The target was a DUF6894 domain-containing protein from Methylobacterium, possibly a single domain of it. The binder, a nanobody, sat where helical residues of the target meet a strand.

Target sequence: MPAYRFTVTIDDHAPHEPVFRHLRDADQAFDEAGRLAREIWAASGDQRLMRAVVVVTDAEGEIVLEFPFTEAITGP

Starting nanobody: QLQLVESGGGLVQAGGSMRLSCAASGTISRYVMGWHRQAPGKQRELVAKIFLVNTEYDDSVKGRFTISRDNTKNTVYLQMNSLKVEDTAVYYCAAARISDREFAYWGQGTQVTVSS

Here is the predicted structure of the unmutated complex.
């Protein structure tokens, strides 16, 4: 199972520890990024999250996707 | 299973502009969406693609074409400016899953003809 690293960034800062998951592929990483963003949004009153992005990297350090919190909040 | 329908093609004078639309039968946010074109006797080529906030363009159209999307309408657009005769082709809307190497879902195409 490939490893993925989920880093929540606001502007150029990453104030939280990264989250690591072993997932089947990048499609599952897309779903997990959305889930993580929605979870953090629901738990926090930090309005800076409207500018936040979940940056997902693979085991080689390559960016797989950049999931804006606004995408997670306005999606199903 | 995702169905794609292009519209907006037709005849336009060189130097003119045209906007193509691609209506999807379902949610597009999880797909890489792209526009491809095929001129007679030539291979189909990627023109532009969009995924989340990222866009990519073929060098031949940079600065002239803009891909965009509206997730609430499940629609992808291609704004084509400064059109050249060489842009004449059938334009196809396509979609790929993030994990796929190839576009798997295709529209039937819309003809764009640029006259001098």
């Amino acid at each position: 199972m490939p490893a993925y690293r989920f880093t929540v960034t606001i502007d150029d800062h990453a104030p939280h520890e990264p989250v690591f998951r072993h997932l089947r592929d990048a499609d599952q990483a897309f779903d997990e990024a959305g889930r993580l963003a929605r979870e953090i949004w629901a738990a926090s009153g930090d309005q800076r999250l409207m500018r936040a992005v979940v940056v997902v990297t693979d085991a080689e350090g390559e960016i797989v996707l950049e999931f804006p919190f606004t995408e997670a909040i306005t999606g199903p | 299973q995702l169905q794609l329908v292009e519209s907006g093609g037709g005849l336009v004078q060189a130097g003119g502009s045209m906007r193509l639309s691609c209506a999807a039968s379902g949610t597009i946010s999880r797909y890489v969406m792209g526009w491809h074109r095929q001129a007679p006797g030539k291979q189909r080529e990627l023109v532009a693609k969009i995924f989340l906030v990222n866009t990519e363009y073929d060098d031949s159209v940079k600065g002239r074409f803009t891909i965009s999307r509206d997730n609430t309408k499940n629609t992808v657009y291609l704004q084509m400016n400064s059109l050249k005769v060489e842009d004449t082709a059938v334009y196809y809307c396509a979609a790929a899953r993030i994990s796929d190497r190839e576009f798997a879902y295709w529209g039937q195409g819309t003809q764009v003809t640029v006259s001098s």

Numbering runs sequentially along each chain, not by an antibody scheme. At the start, binder Arg30 (CDR1), Phe51 and Leu52 (CDR2) and Ile98 (CDR3) gathered around target Phe30. Nearby acidic residues supplied polar contacts: target Asp31 to binder Arg30, target Asp27 to binder Ile98 and Ser99, and target Glu71 to framework Arg69 and Asn71.

All structures and binding effects here were computed, not measured. Each design was built on and compared with the reference, the best design up to that point.

## Design 1

Changing binder arginine 30 to serine and isoleucine 98 to threonine was a large predicted loss for binding. Arg30 had formed a salt bridge with target Asp31, Ile98 had rested against target Ala26 and Asp27, and both had touched target Phe30. The variant could not be placed reliably. Small polar side chains probably left that helix poorly covered, though neither substitution could be singled out.

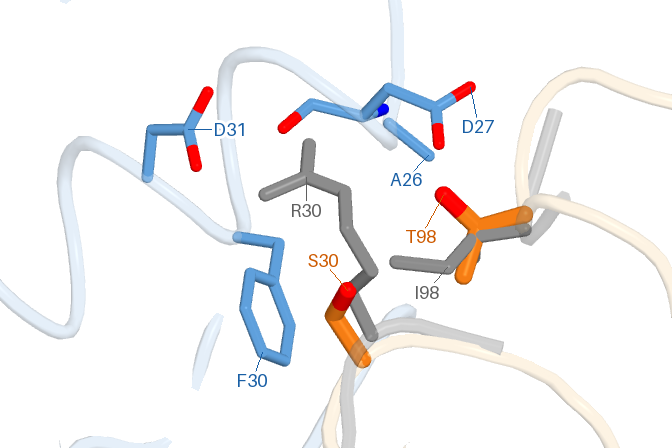
Arginine 30 to serine and isoleucine 98 to threonine, overlaid on the reference pose by target Ala26, Asp27, Phe30 and Asp31, with old side chains gray, new ones orange and target residues blue. The close-ups each come from a single predicted structure, whose polar contacts are dashed; the text counts only contacts that most of the models share.

## Design 2

Against the target, leucine 52 to isoleucine with valine 53 to leucine made for a worse predicted binder. In CDR2, Ile52 kept leucine's contacts with target Phe30, Phe67 and Glu71 and added Pro68, while Leu53 leaned on that proline, which valine had only grazed. These contacts did not explain the decline.

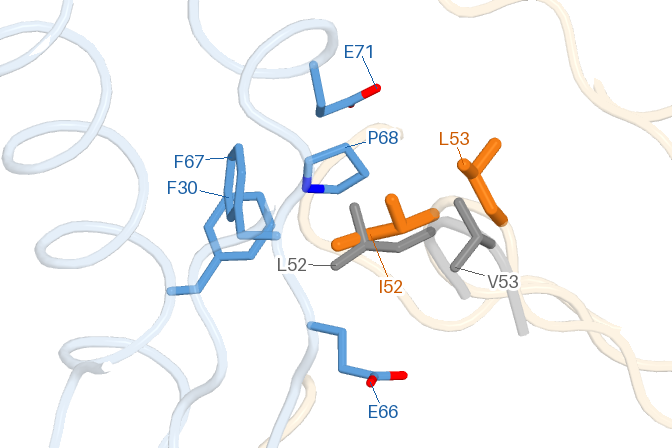
Leucine 52 to isoleucine and valine 53 to leucine, with target Phe30, Phe67, Pro68 and Glu71.

## Design 3

Versus the reference, serine 29 to threonine with arginine 30 to lysine was predicted to bind worse. Binder position 29 stayed peripheral, and Lys30 preserved the contacts with target Phe30 and Asp31. Binder Arg97 gained a salt bridge to target Asp27, while framework Arg69 lost its own to target Glu71. Conserving the charge in CDR1 was apparently not enough.

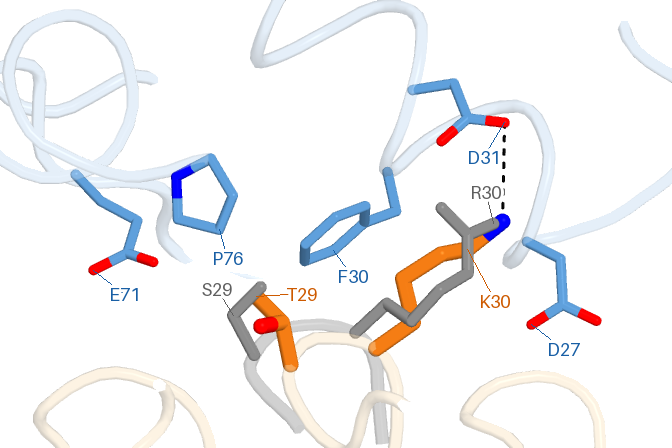
Serine 29 to threonine and arginine 30 to lysine, with target Asp27, Phe30, Asp31 and Glu71.

## Design 4

When binder leucine 52 was changed to lysine and isoleucine 98 to arginine, predicted binding went down sharply. Both original side chains had lain against target Phe30, and no dependable pose emerged without them. Burying charges on this nonpolar patch was probably costly, despite the acidic residues around it.

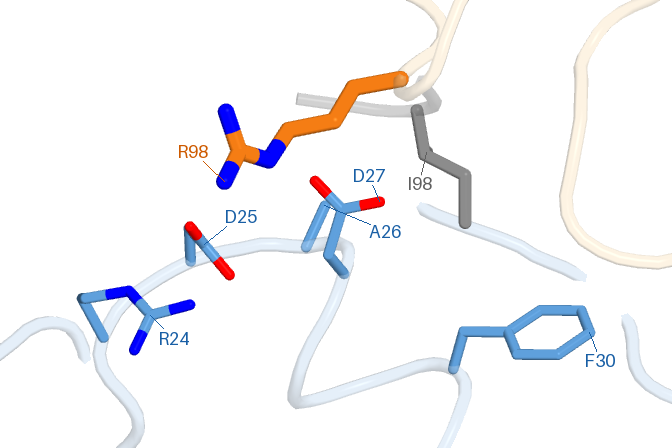
Isoleucine 98 to arginine, overlaid on the reference pose by target Asp25, Ala26, Asp27 and Phe30.

## Design 5

The pair phenylalanine 51 to arginine and serine 99 to lysine underperformed the reference in predicted binding. Binder Arg51 gave up target Phe30 and only brushed Val64. Binder Lys99 lay along target Asp25 and Asp27 but lacked serine's hydrogen bonds to the latter. The backbone hydrogen bond of binder Ile98 and the salt bridge of Arg69 also went, which a new Arg97 bridge to target Asp27 apparently could not offset.

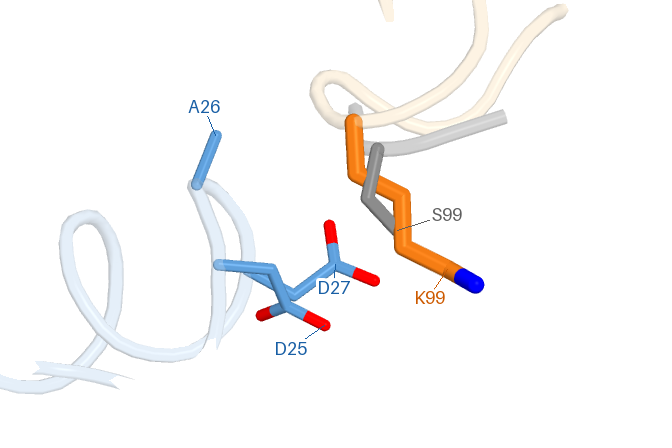
Serine 99 to lysine, with target Asp25, Ala26 and Asp27.

## Design 6

Changing binder valine 53 to isoleucine was a predicted gain for binding. Valine had scarcely reached target Pro68, whereas isoleucine, one carbon larger, settled against both Glu66 and Pro68. Binder Phe51 picked up target Leu65, binder Asn54 hydrogen-bonded to target Glu66, and binder Arg97 paired with target Asp27, although Ile98 lost its backbone hydrogen bond. CDR2 seemed to fit the strand more closely, and this design became the reference.

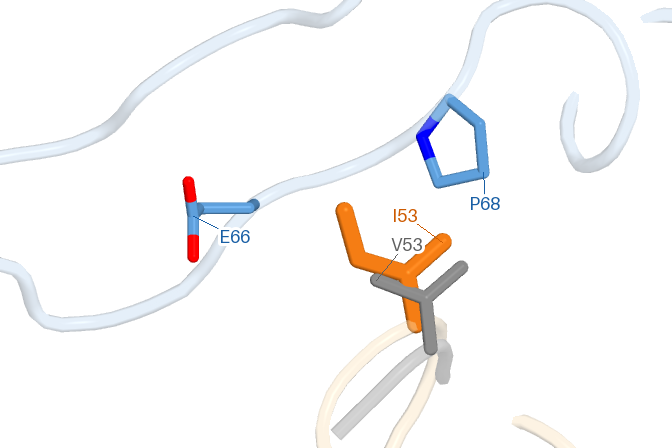
Valine 53 to isoleucine, with target Glu66 and Pro68.

## Design 7

Against the target, asparagine 54 to threonine made for a worse predicted binder. Asn54 had hydrogen-bonded to target Glu66, which Thr54 hardly reached, and binder Ile53 also lost contact with that glutamate. In this version of the loop, the shorter side chain seemed poorly placed to hold the strand.

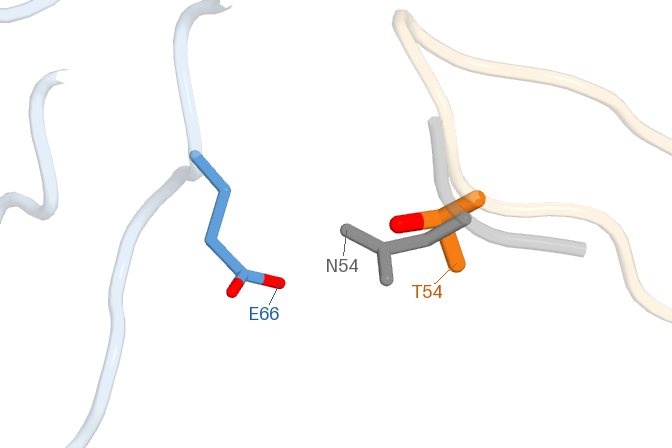
Asparagine 54 to threonine, with target Glu66.

## Design 8

Versus the reference, phenylalanine 51 to tyrosine with leucine 52 to serine was predicted to bind far worse. Binder Phe51 had touched target Phe30 and Leu65, and Leu52 had spanned target Phe30, Phe67 and Glu71. The new pose was too uncertain to read. Adding hydroxyl groups while removing leucine's bulk plausibly spoiled the nonpolar center of the interface.

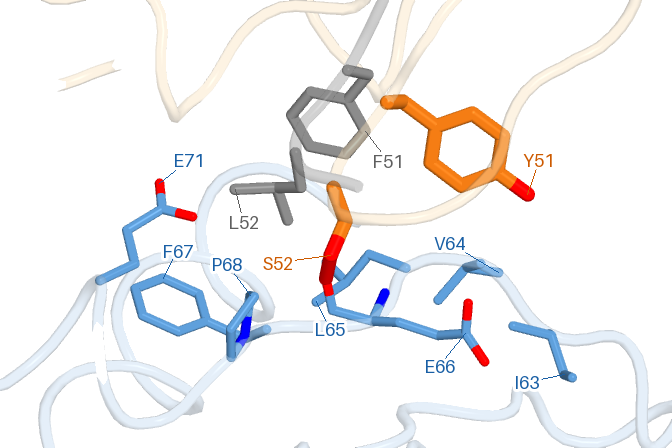
Phenylalanine 51 to tyrosine and leucine 52 to serine, with target Leu65, Phe67, Pro68 and Glu71.

## Design 9

When binder phenylalanine 51 was changed to threonine and leucine 52 to valine, predicted binding fell steeply. Again no trustworthy pose was found. Both replacements are short and branch near the backbone, so they may have failed to fill the space against target Phe30, Leu65 and Phe67.

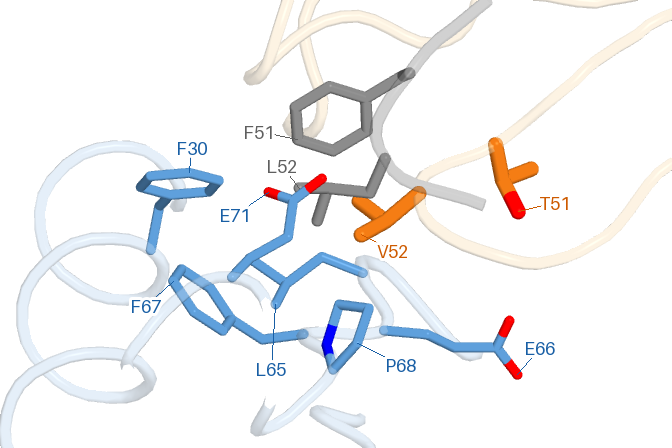
Phenylalanine 51 to threonine and leucine 52 to valine, with target Phe30, Leu65, Phe67 and Glu71.

## Design 10

The single substitution of binder arginine 30 to histidine fell far short of the reference in predicted binding. The complex could not be modelled with confidence. Histidine is shorter and mostly uncharged, so it probably could not both lie along target Phe30 and pair with Asp31 as arginine had.

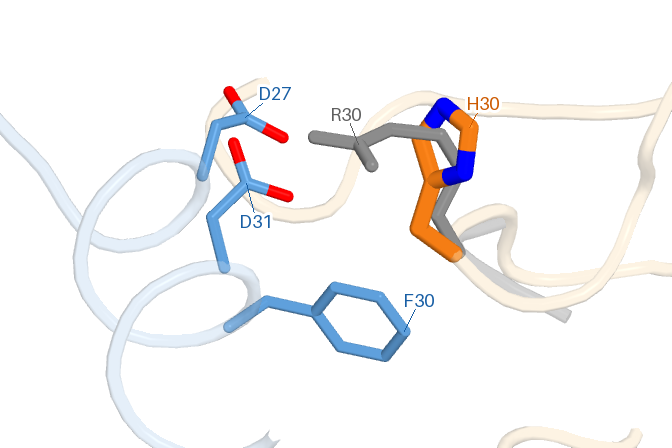
Arginine 30 to histidine, with target Asp27, Phe30 and Asp31.

## Design 11

Changing binder phenylalanine 51 to leucine was predicted to be roughly binding-neutral. The ring had contacted target Phe30 and Leu65, whereas leucine only skimmed Val64 and Leu65. Binder Ile98 traded packing against target Asp27 for a backbone hydrogen bond to it. The ring appeared dispensable, but design 6 remained the reference.

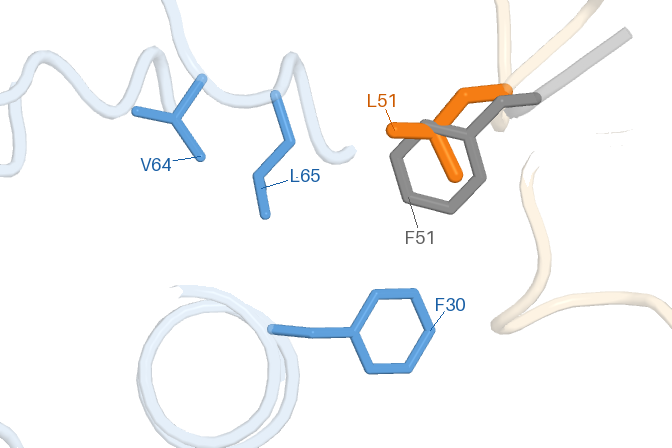
Phenylalanine 51 to leucine, with target Phe30, Val64 and Leu65.

## Design 12

Against the target, leucine 52 to isoleucine with isoleucine 53 to arginine made for a weaker predicted binder. Binder position 52 exchanged target Glu71 for Pro68, and Arg53 kept Pro68 but lost Glu66 despite their opposite charges. Binder Phe51, Asn54 and Arg97 lost their links to target Leu65, Glu66 and Asp27, respectively, though Ile98 regained its backbone hydrogen bond. The grip on the strand had apparently loosened.

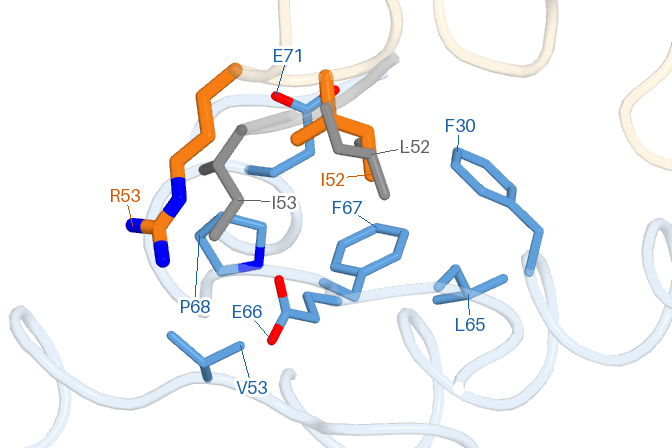
Leucine 52 to isoleucine and isoleucine 53 to arginine, with target Phe30, Glu66, Phe67, Pro68 and Glu71.

## Design 13

Versus the reference, phenylalanine 51 to leucine with asparagine 54 to threonine was predicted to bind better. Binder Leu51 left target Phe30 but sat against Leu65, and Thr54 maintained the hydrogen bond to target Glu66. Binder Ile53 also reached target Val53, while Ile98 stopped packing against target Asp27.

Separately, these substitutions had been neutral and harmful, so the benefit belonged to the combination. Perhaps removing the ring let the loop settle where threonine could reach its partner. This design became the reference.

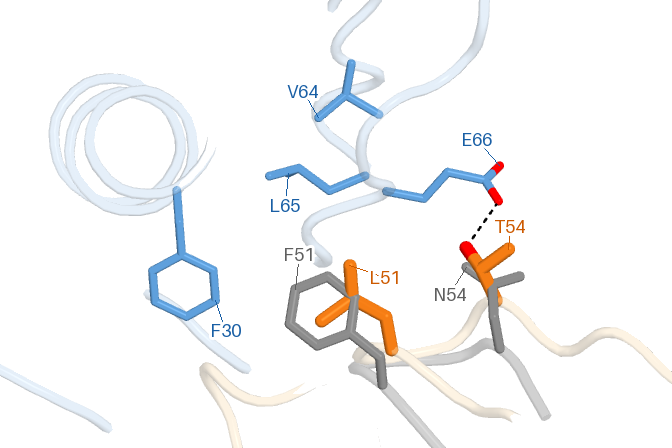
Phenylalanine 51 to leucine and asparagine 54 to threonine, with target Phe30, Val64, Leu65 and Glu66.

## Design 14

When binder leucine 51 was changed to valine and threonine 54 back to asparagine, predicted binding dropped greatly. Val51 had no lasting contact with the target, whereas Asn54 still hydrogen-bonded to target Glu66. Binder Ile98 swapped target Ala26 for Leu65, suggesting a shifted pose. Lost packing at position 51 was a plausible cause, but this pair did not isolate it.

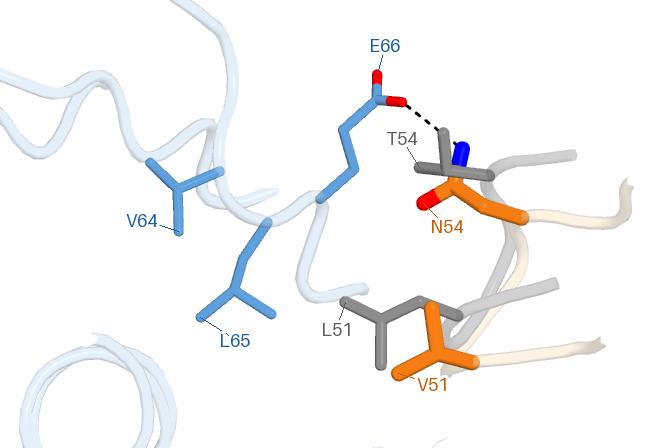
Leucine 51 to valine and threonine 54 to asparagine, with target Val64, Leu65 and Glu66.

## Design 15

The pair glutamate 56 to aspartate and aspartate 100 to threonine outperformed the reference in predicted binding. Neither binder position, in CDR2 and CDR3 respectively, touched the target consistently before or after. However, binder Ile98 gained a backbone hydrogen bond to target Asp27, and binder Arg101 bonded to the backbone of target Val64. Removing a negative charge may have helped CDR3 approach an acidic surface, although the two substitutions were never separated. Both were carried into the new reference.

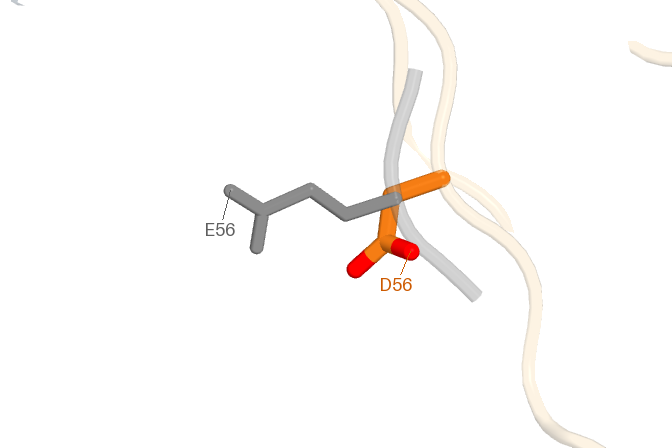
Glutamate 56 to aspartate, with no target residue near enough to draw.

## Design 16

Changing binder leucine 51 to valine alone was a predicted loss for binding. Leucine had rested on target Leu65, which valine only grazed, and neighboring binder Leu52 lost contact with target Pro68. Valine was probably too short here, consistent with design 14.

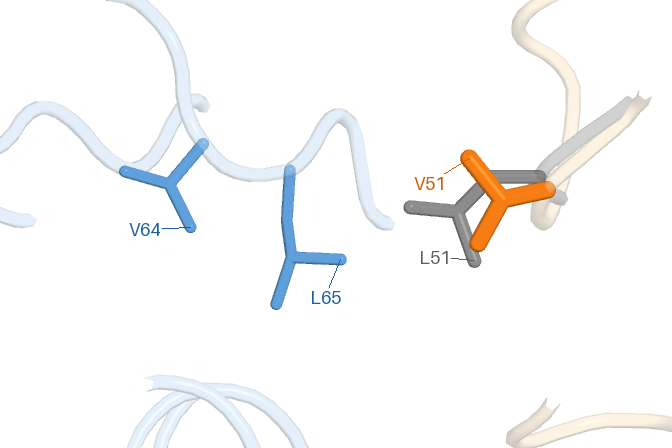
Leucine 51 to valine, with target Val64 and Leu65.

## Design 17

Against the target, threonine 54 to asparagine made for an essentially unchanged predicted binder. Either residue hydrogen-bonded to target Glu66, suggesting that in this background the bond mattered more than which side chain supplied it. The reference kept threonine.

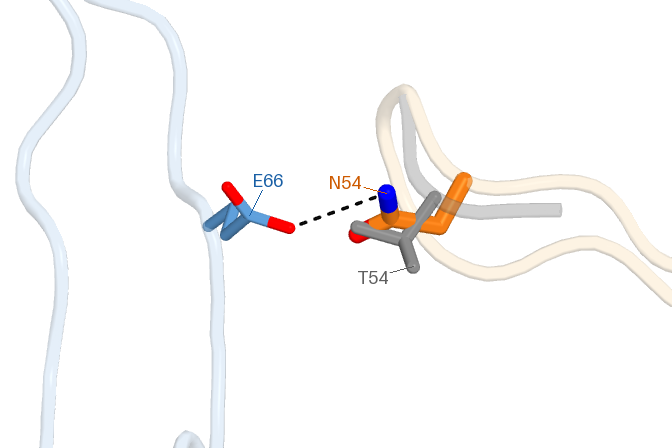
Threonine 54 to asparagine, with target Glu66.

## The best design and what the target favored

Design 15 was the best overall, with a confidently modelled interface and far better predicted binding than the start. It carried phenylalanine 51 to leucine, valine 53 to isoleucine, asparagine 54 to threonine, glutamate 56 to aspartate and aspartate 100 to threonine.

Final nanobody: QLQLVESGGGLVQAGGSMRLSCAASGTISRYVMGWHRQAPGKQRELVAKILLITTDYDDSVKGRFTISRDNTKNTVYLQMNSLKVEDTAVYYCAAARISTREFAYWGQGTQVTVSS

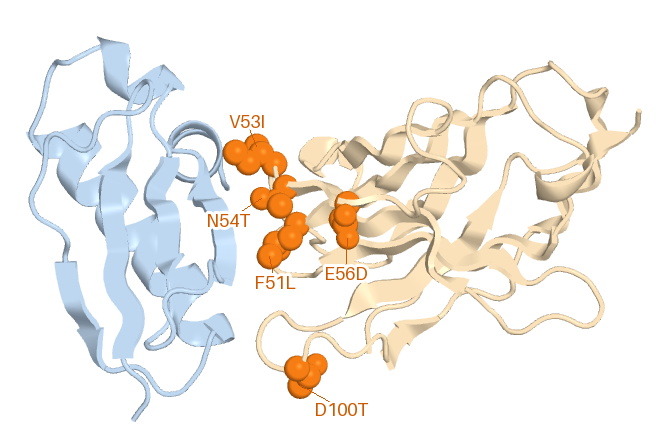
The whole final complex, with the target pale blue, the binder pale orange and side chains that differ from the start as orange spheres.

The predictions favored a nonpolar center bordered by partners for the target's acidic residues. Binder Leu52 and Ile98 covered target Phe30, as did Arg30, whose length and charge also suited target Asp31. Along the strand, the preferred binder residues were leucine at 51 against target Leu65, isoleucine at 53 against target Val53, Glu66 and Pro68, and a hydrogen-bond donor at 54 for Glu66. Threonine served there alongside Leu51 but not Phe51. Binder Ser99 held target Asp27, binder Arg101 reached the backbone of target Val64, and framework Arg69 and Asn71 held target Glu71.

The predictions argued against histidine at binder position 30 and valine at 51. From paired substitutions only, they also disfavored replacing Leu52 or Ile98, and adding positive charge at 51, 52, 53, 98 or 99, even on so acidic a site.